# Mutations in a nanobody designed against a thioredoxin-like protein

Target, a thioredoxin-like fold domain-containing protein from Hydrogenophilales: MPPVRNLHKDGVAARAIHGAILLVLVEKGCVYCQHALDDFLIPMSRNRDYRRRLVMRRLKVSGKTNITDFDGRLVPAKTIAGRYGQQIVPAVVLLDSQGRLLGEPLVGLTTPEYYGLYLDQAIDAAVAKVRGQTPPP

Starting nanobody (VHH): QVQLQESGGGLVQAGGSLRLSCAASGSIISKMASGWYRQAPGKQREFVAISFLGRTNYAGSVKGRFTISRDNAKNTVYLQMNSLEPEDTAVYYCNVQSFSDEYWGQGTQVTVSA

Modelled complex:
């Protein structure tokens, strides 16, 4: 699952597939972040059905490398994390091609059995909004 | 203060069926994922089935035999248990969970005799 470097390009890529951006906010030494990544998000990022609907990126909140924002400006990782109000990691946000939220952020971790259902519901709802459709049940 | 109440447990012979119900005192079933866990004597609590907005997931040991469903108007979740086996003997717990909240019922006993 690639780290975020250029959200402007990620926005272009999301438009090209009529899809959303899934951004996962993580921190160094975060055990729960590693569980979310290893058990769900990394396998999903390799799956064709998710790649057809999502541009998936990870953001290290304490990262030192500046990121190209949706408007093309270079900003610190903490600026992007702060935009979505995330004090707690892991956090998953679903964004349109302009970086607007497509639903409530998924903050923290549930038990594994529930996390996958919440992820899929949030993804389906976000993609339906981008495509002007009613979310599937 | 949300409360969950399970019902429908009991004694049944192998091959039989039971339907468990979980009624919530608040309007949370339409908004949160809900499901069933079970605990056999001397064992850890284990996942059985969950449902959220038409999505379901089942433990491998019950898939094809158990069906979770919900009635949002009654704020109730159900577990239809068919083809019961002695290994299904356990206390069954209703669980409702979001990222910020978790609720458990008190449990209902299911006993499957050979």
């Amino acid at each position: 699952m690639p780290p975020v470097r250029n959200l402007h390009k990620d926005g272009v890529a999301a438009r090209a597939i009529h899809g959303a951006i899934l951004l996962v906010l993580v921190e160094k030494g975060c055990v729960y972040c590693q569980h979310a990544l290893d058990d769900f998000l990394i396998p999903m990022s390799r799956n064709r059905d998710y790649r057809r609907r999502l541009v998936m990126r990870r953001l290290k909140v304490s990262g030192k490398t500046n990121i190209t924002d949706f408007d093309g400006r270079l900003v610190p990782a903490k600026t992007i994390a702060g935009r979505y109000g995330q004090q707690i990691v892991p956090a998953v946000v679903l964004l349109d091609s302009q970086g607007r939220l497509l639903g409530e952020p998924l903050v923290g971790l549930t038990t594994p059995e529930y996390y996958g259902l919440y992820l899929d519901q949030a993804i389906d709802a976000a993609v339906a909004k981008v495509r002007g459709q009613t979310p599937p049940p | 203060q949300v409360q969950l109440q399970e019902s429908g447990g009991g004694l049944v012979q192998a091959g039989g069926s039971l339907r468990l119900s979980c009624a919530a005192s608040g309007s949370i079933i339409s908004k949160m994922a809900s499901g069933w866990y079970r605990q056999a004597p001397g064992k850890q609590r284990e996942f059985v089935a969950i449902s959220f907005l038409g999505r379901t997931n089942y433990a491998g040991s019950v898939k094809g035999r158990f069906t979770i469903s919900r009635d949002n108007a009654k704020n109730t979740v159900y577990l239809q248990m068919n083809s019961l086996e002695p290994e299904d003997t356990a206390v069954y717990y209703c669980n409702v969970q979001s990222f910020s909240d978790e609720y458990w019922g008190q449990g209902t006993q299911v006993t499957v005799s050979a």

The target site comprised a loop (Leu106 to Thr111), a helical surface (Glu113, Tyr114, Tyr115, Leu117, Tyr118, Asp120, Gln121 and Asp124) and the C-terminal Pro136 and Pro137. Numbering is sequential along each chain and follows no antibody scheme.

Nothing was tested experimentally; all structures and effects on binding were predicted by a model. Each round mutated the best nanobody so far, called the parent.

## 1. Ile50→Tyr

Ile50→Tyr in CDR2 was predicted to be strongly harmful. Isoleucine had packed against target Glu113, Tyr114 and Leu117, whereas the variant could not be placed reliably. The rigid ring was probably too large for this space.

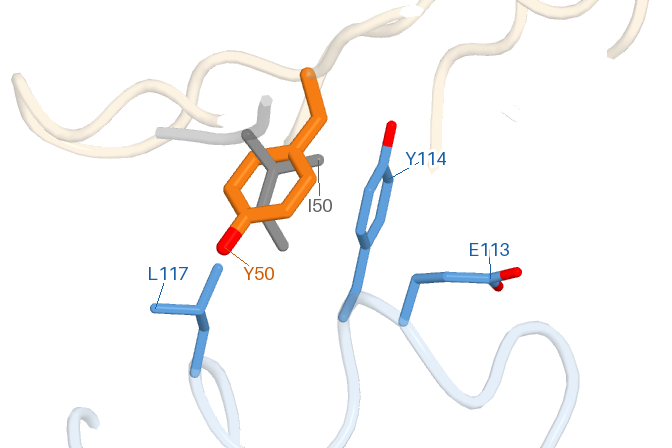
Ile50→Tyr, with the old side chain in gray, the new in orange, and target Glu113, Tyr114 and Leu117 in blue. Dashes in these pictures mark polar contacts in a single prediction; a bond that most other predictions lack is treated as absent in the text.

## 2. Ser34→Met

The predicted effect of Ser34→Met in CDR1 was negative. Both residues only grazed target Tyr114, so the contacts did not explain the decline.

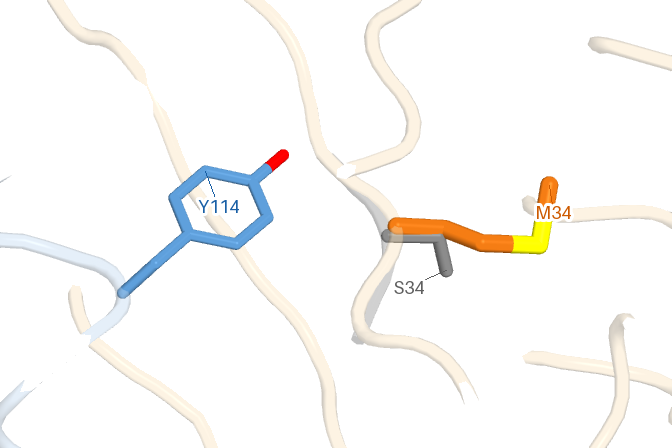
Ser34→Met beside target Tyr114.

## 3. Ala33→Gly, Gln97→Pro, Ser100→Lys

Together, Ala33→Gly in CDR1 and Gln97→Pro and Ser100→Lys in CDR3 were predicted to be very harmful. No dependable complex emerged. In the parent, Ala33 lay against target Tyr114 and Tyr118, Ser100 made no lasting contact, and Gln97 hydrogen-bonded to target Thr111 and, through its backbone, Tyr118. Proline restricts the backbone and cannot donate hydrogen bonds, making it a plausible but unproven cause.

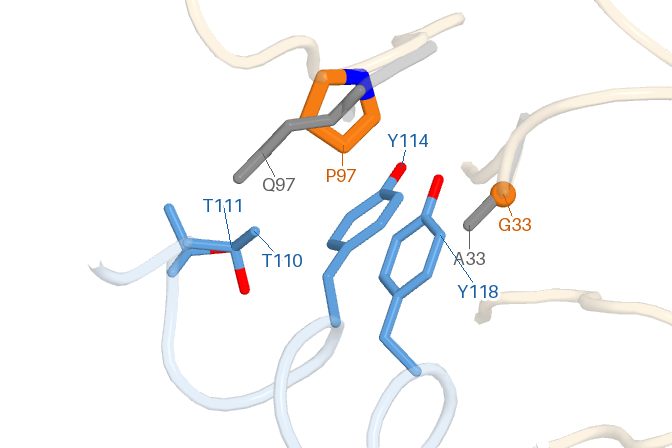
Gln97→Pro and Ala33→Gly, overlaid on the parent's pose, with target Thr110, Thr111, Tyr114 and Tyr118.

## 4. Ala33→Gly, Ser98→Thr, Phe99→Gln

Combining Ala33→Gly with Ser98→Thr and Phe99→Gln in CDR3 was predicted to be harmless but no improvement, and the parent was retained. Phe99 had covered target Leu106, Gly108, Leu109, Thr110, Tyr115 and Tyr118. Glutamine kept only the Leu106 packing but hydrogen-bonded to the target's Val107 backbone. Gly33 lost alanine's packing while preserving the backbone bond to target Tyr118, and Thr98 stayed peripheral. Binder Asn57 gained contacts with target Glu113 and Leu117, so new interactions may have offset the losses.

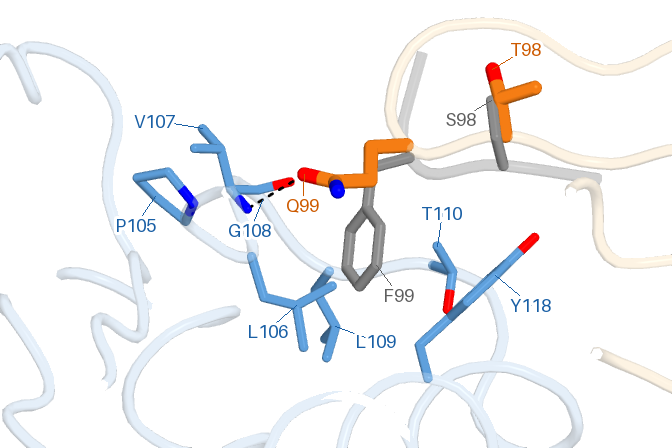
Phe99→Gln and Ser98→Thr with target Pro105 to Thr110 and Tyr118.

## 5. Leu53→Gly, Asn57→Lys

Leu53→Gly with Asn57→Lys, both in CDR2, had a positive predicted effect, and the pair was carried forward. Leu53 had rested on target Gln121, whereas glycine merely brushed Pro137. Lys57 lost asparagine's marginal contact with target Glu113. These losses did not account for the gain; greater loop freedom or added positive charge near an acidic surface might have contributed.

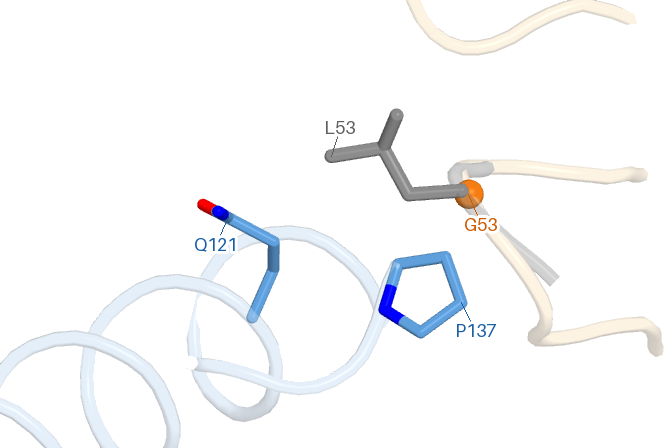
Leu53→Gly with target Gln121 and Pro137.

## 6. Ser98→Arg, Phe99→Lys

The predicted effect of Ser98→Arg with Phe99→Lys was strongly negative. The variant's position on the target became uncertain. Ser98 had scarcely reached the target, but Phe99 had spread across its loop and neighboring tyrosines. Adjacent positive charges probably suited that uncharged patch poorly.

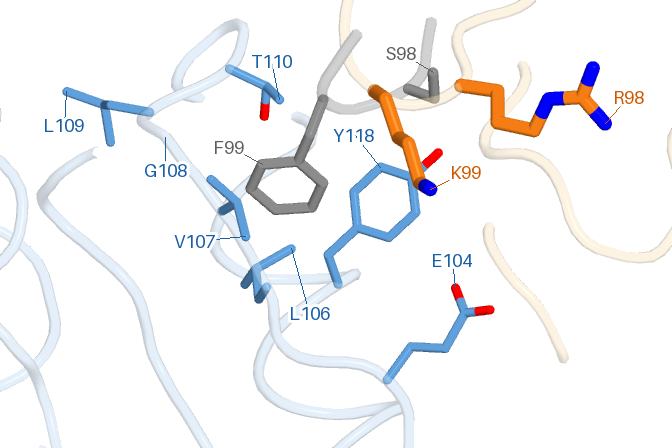
Phe99→Lys and Ser98→Arg with target Glu104, Leu106 to Thr110 and Tyr118.

## 7. Phe52→Leu

Phe52→Leu in CDR2 was predicted to be helpful and entered the parent. Leucine packed against the same target residues as phenylalanine: Leu117, Tyr118 and Gln121. The smaller, more flexible side chain may have fitted the helix better while remaining hydrophobic.

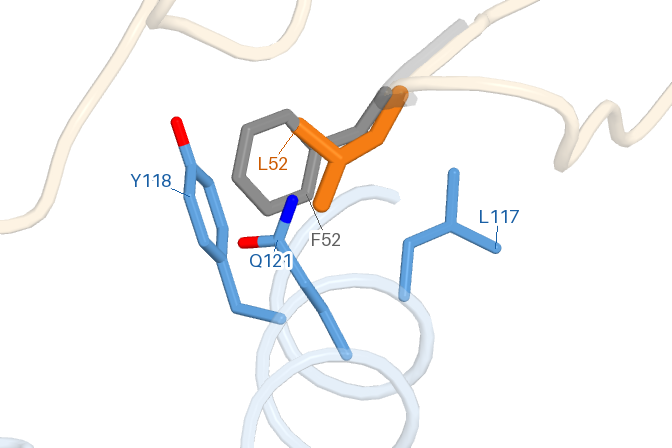
Phe52→Leu with target Leu117, Tyr118 and Gln121.

## 8. Ala33→Trp, Leu52→Met, Ser98→Tyr

Ala33→Trp, Leu52→Met and Ser98→Tyr were jointly predicted to be highly harmful. Modelling gave no trustworthy arrangement. All three original residues lay near target Tyr118, so added bulk, especially tryptophan replacing alanine, could have crowded it.

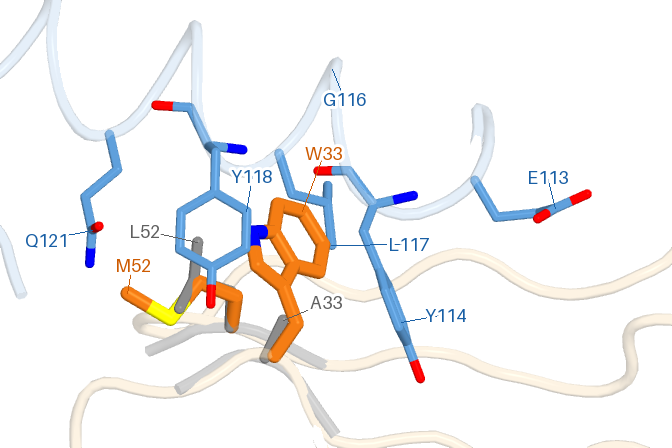
Ala33→Trp and Leu52→Met, overlaid on the parent's pose, near target Tyr114, Leu117, Tyr118 and Gln121.

## 9. Ser34→Ala, Ile50→Val, Ser51→Asn

The predicted effect of Ser34→Ala, Ile50→Val and Ser51→Asn was positive, and all three were kept. Val50 still packed against target Tyr114 and Leu117, but no longer Glu113. Ala34 remained marginal, and Asn51 lost serine's faint contact with target Leu117. Elsewhere, framework Tyr37 gained packing on target Tyr114 relative to the parent, while binder Gln97 lost a hydrogen bond to target Thr111. The shorter valine may have let the helix settle, although no mutation was tested alone.

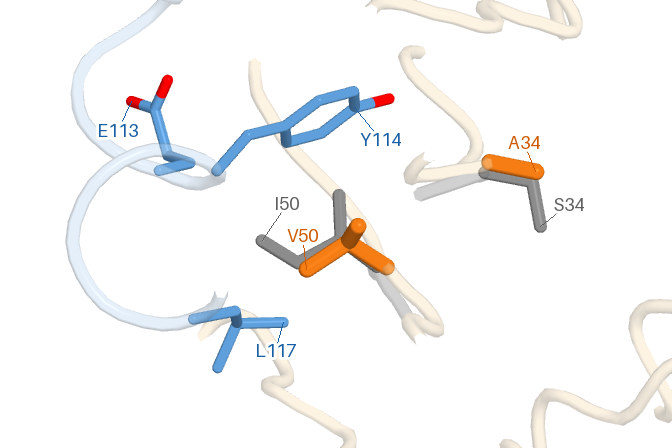
Ile50→Val and Ser34→Ala with target Glu113, Tyr114 and Leu117.

## 10. Arg55→Tyr, Gln97→Asn, Phe99→Gln

Arg55→Tyr in CDR2, with Gln97→Asn and Phe99→Gln, was predicted to be severely harmful. Tyr55 packed more broadly along the helix but replaced arginine's salt bridge to target Asp124 with a hydrogen bond. Asn97 bonded to target Thr110 and Thr111 but lost the Thr111 backbone bond, and Gln99 again gave up most of phenylalanine's packing. New hydrogen bonds from binder Gly54 and Glu102 did not compensate. Because Gln99 had been tolerated in round 4, the lost charge pair or shortened residue 97 seemed likelier causes.

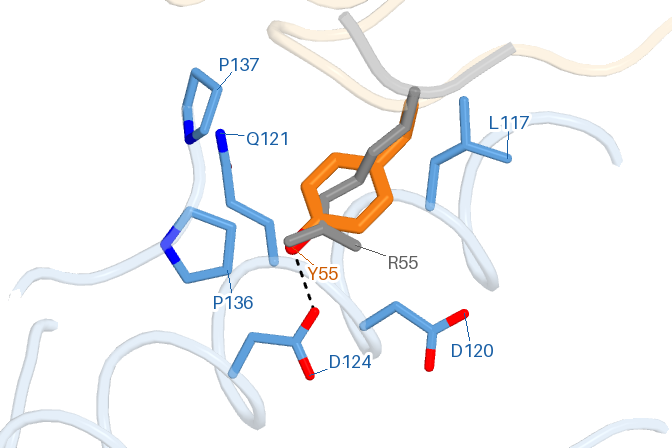
Arg55→Tyr with target Leu117, Asp120, Gln121, Asp124 and Pro137.

## 11. Leu52→Pro, Arg55→Gln

Leu52→Pro with Arg55→Gln had a large negative predicted effect. The binding geometry was left unresolved. Proline may have distorted CDR2 where leucine had met target Leu117, Tyr118 and Gln121, and neutral glutamine could not form arginine's salt bridge.

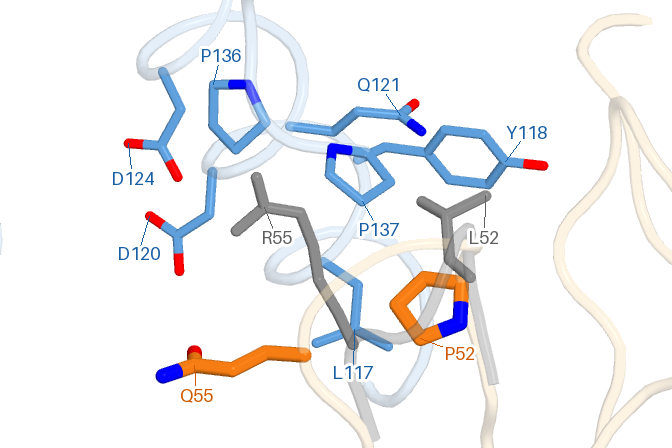
Leu52→Pro and Arg55→Gln, overlaid on the parent's pose, near target Leu117, Tyr118, Gln121 and Asp124.

## 12. Arg55→Asn, Phe99→Leu

Arg55→Asn with Phe99→Leu was predicted to be very harmful. Asn55 lay against target Leu117, losing arginine's contacts with Gln121, Asp124 and Pro137. Leu99 retained target Leu106, Thr110 and Tyr115 but not Gly108, Leu109 or Tyr118. Either the missing charge or the reduced coverage could have outweighed the hydrogen bonds gained by binder Gly54 and Gln97.

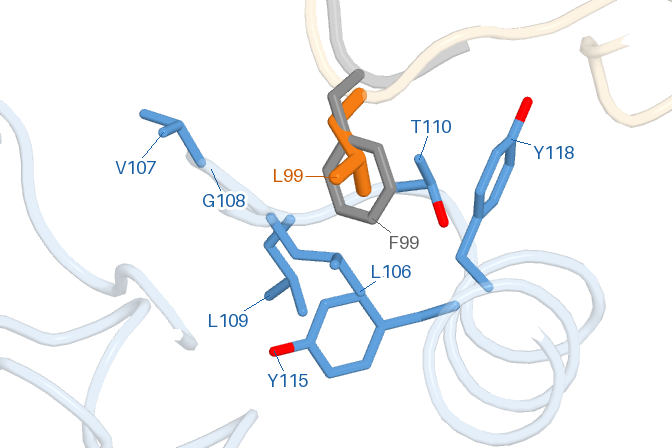
Phe99→Leu with target Leu106 to Thr110, Tyr115 and Tyr118.

## 13. Ala33→Leu

The predicted effect of Ala33→Leu was strongly negative. The nanobody could no longer be positioned with confidence. Alanine had nestled against target Tyr114 and Tyr118, apparently with little room to spare, consistent with the earlier variants containing glycine or tryptophan.

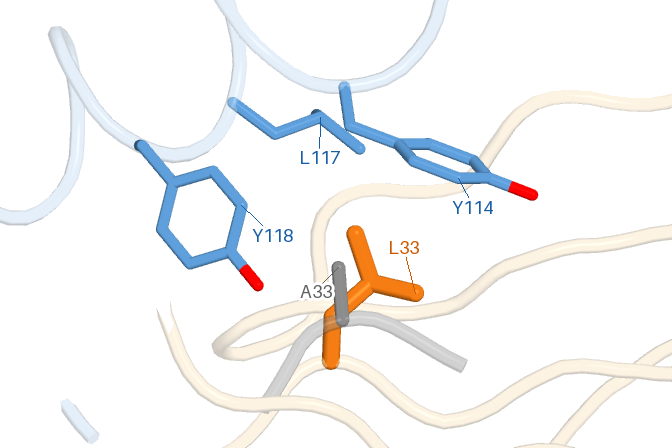
Ala33→Leu with target Tyr114, Leu117 and Tyr118.

## 14. Asn95→His

Asn95→His in CDR3 was predicted to be helpful and was carried forward. Like asparagine, histidine packed against target Tyr114 and hydrogen-bonded to it through both backbone and side chain. Binder Gly35 lost its backbone bond to that tyrosine. The contacts offered no clear explanation, though the imidazole ring may have provided a better packing surface while remaining polar.

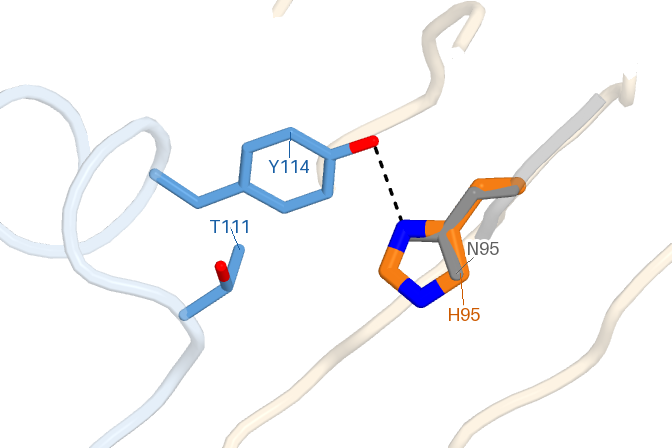
Asn95→His with target Thr111 and Tyr114.

## 15. Gly35→Gln

Gly35→Gln in CDR1 was predicted to be highly harmful. Glycine had lightly touched target Tyr114, and the variant yielded no reliable complex. A side chain here probably intruded on the space that the tyrosine occupied.

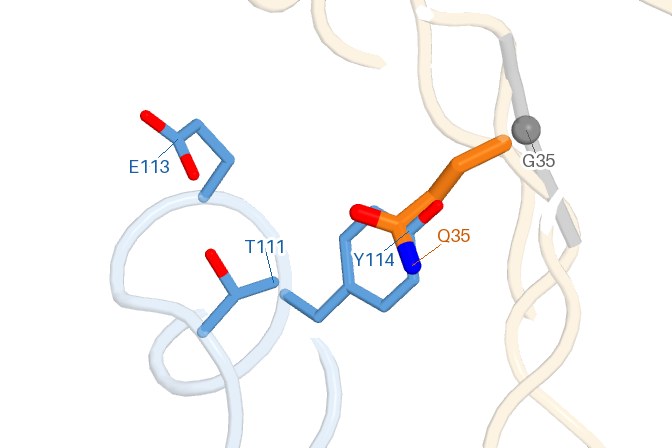
Gly35→Gln, overlaid on the parent's pose, with target Thr111, Glu113 and Tyr114.

## 16. Gly53→His, Arg55→Ile, His95→Ile

Gly53→His, Arg55→Ile and His95→Ile together had a large negative predicted effect. His53 added packing on target Gln121 and Pro137, and Ile55 met Leu117 and Gln121 but lost the Asp124 salt bridge. Ile95 kept the packing and backbone bond to target Tyr114 without the side-chain bond, while binder Gly35 regained its own bond. The added contacts apparently could not replace the lost polar interactions.

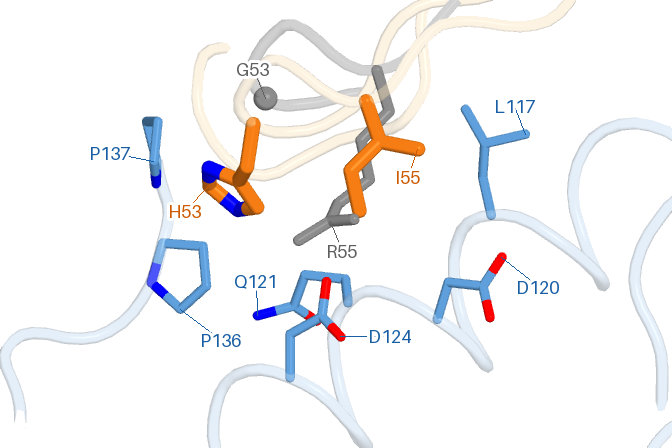
Arg55→Ile and Gly53→His with target Leu117, Gln121, Asp124 and Pro137.

## Final design and target preferences

The best design came from round 14 and was predicted to be far better than the start, with a confidently modelled interface. It carried Ser34→Ala, Ile50→Val, Ser51→Asn, Phe52→Leu, Leu53→Gly, Asn57→Lys and Asn95→His.

Final nanobody: QVQLQESGGGLVQAGGSLRLSCAASGSIISKMAAGWYRQAPGKQREFVAVNLGGRTKYAGSVKGRFTISRDNAKNTVYLQMNSLEPEDTAVYYCHVQSFSDEYWGQGTQVTVSA

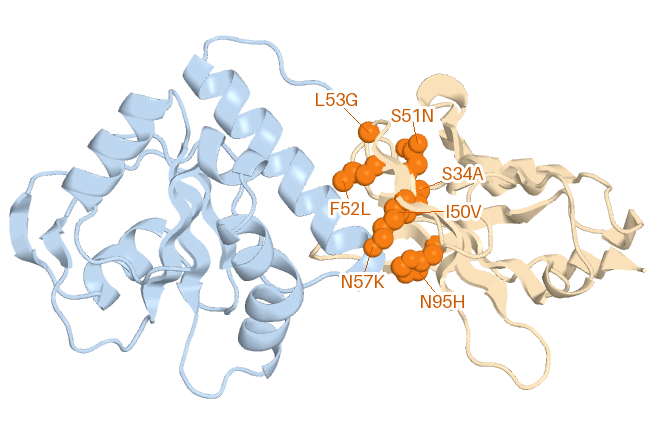
The final complex, with the target in pale blue, the binder in pale orange and mutated side chains as orange spheres.

The predictions favored a binder fitted closely around target Tyr114 and Tyr118: small residues at 33 to 35, compact aliphatic residues at 50 and 52, and a hydrogen-bonding histidine at 95. Framework Tyr37 and Phe47 met target Glu113 and Tyr114, while binder Gln97 bonded to the target's Thr111 backbone. On the flanks, the favored design paired Arg55 with target Asp124 and laid Phe99 across the target loop, although glutamine at 99 was tolerated in one combination.

The predictions disfavored bulk at binder positions 33, 34, 35 and 50. On evidence from combined mutations only, they also disfavored removing the positive charge at 55, proline at 52 or 97, and paired positive charges at 98 and 99.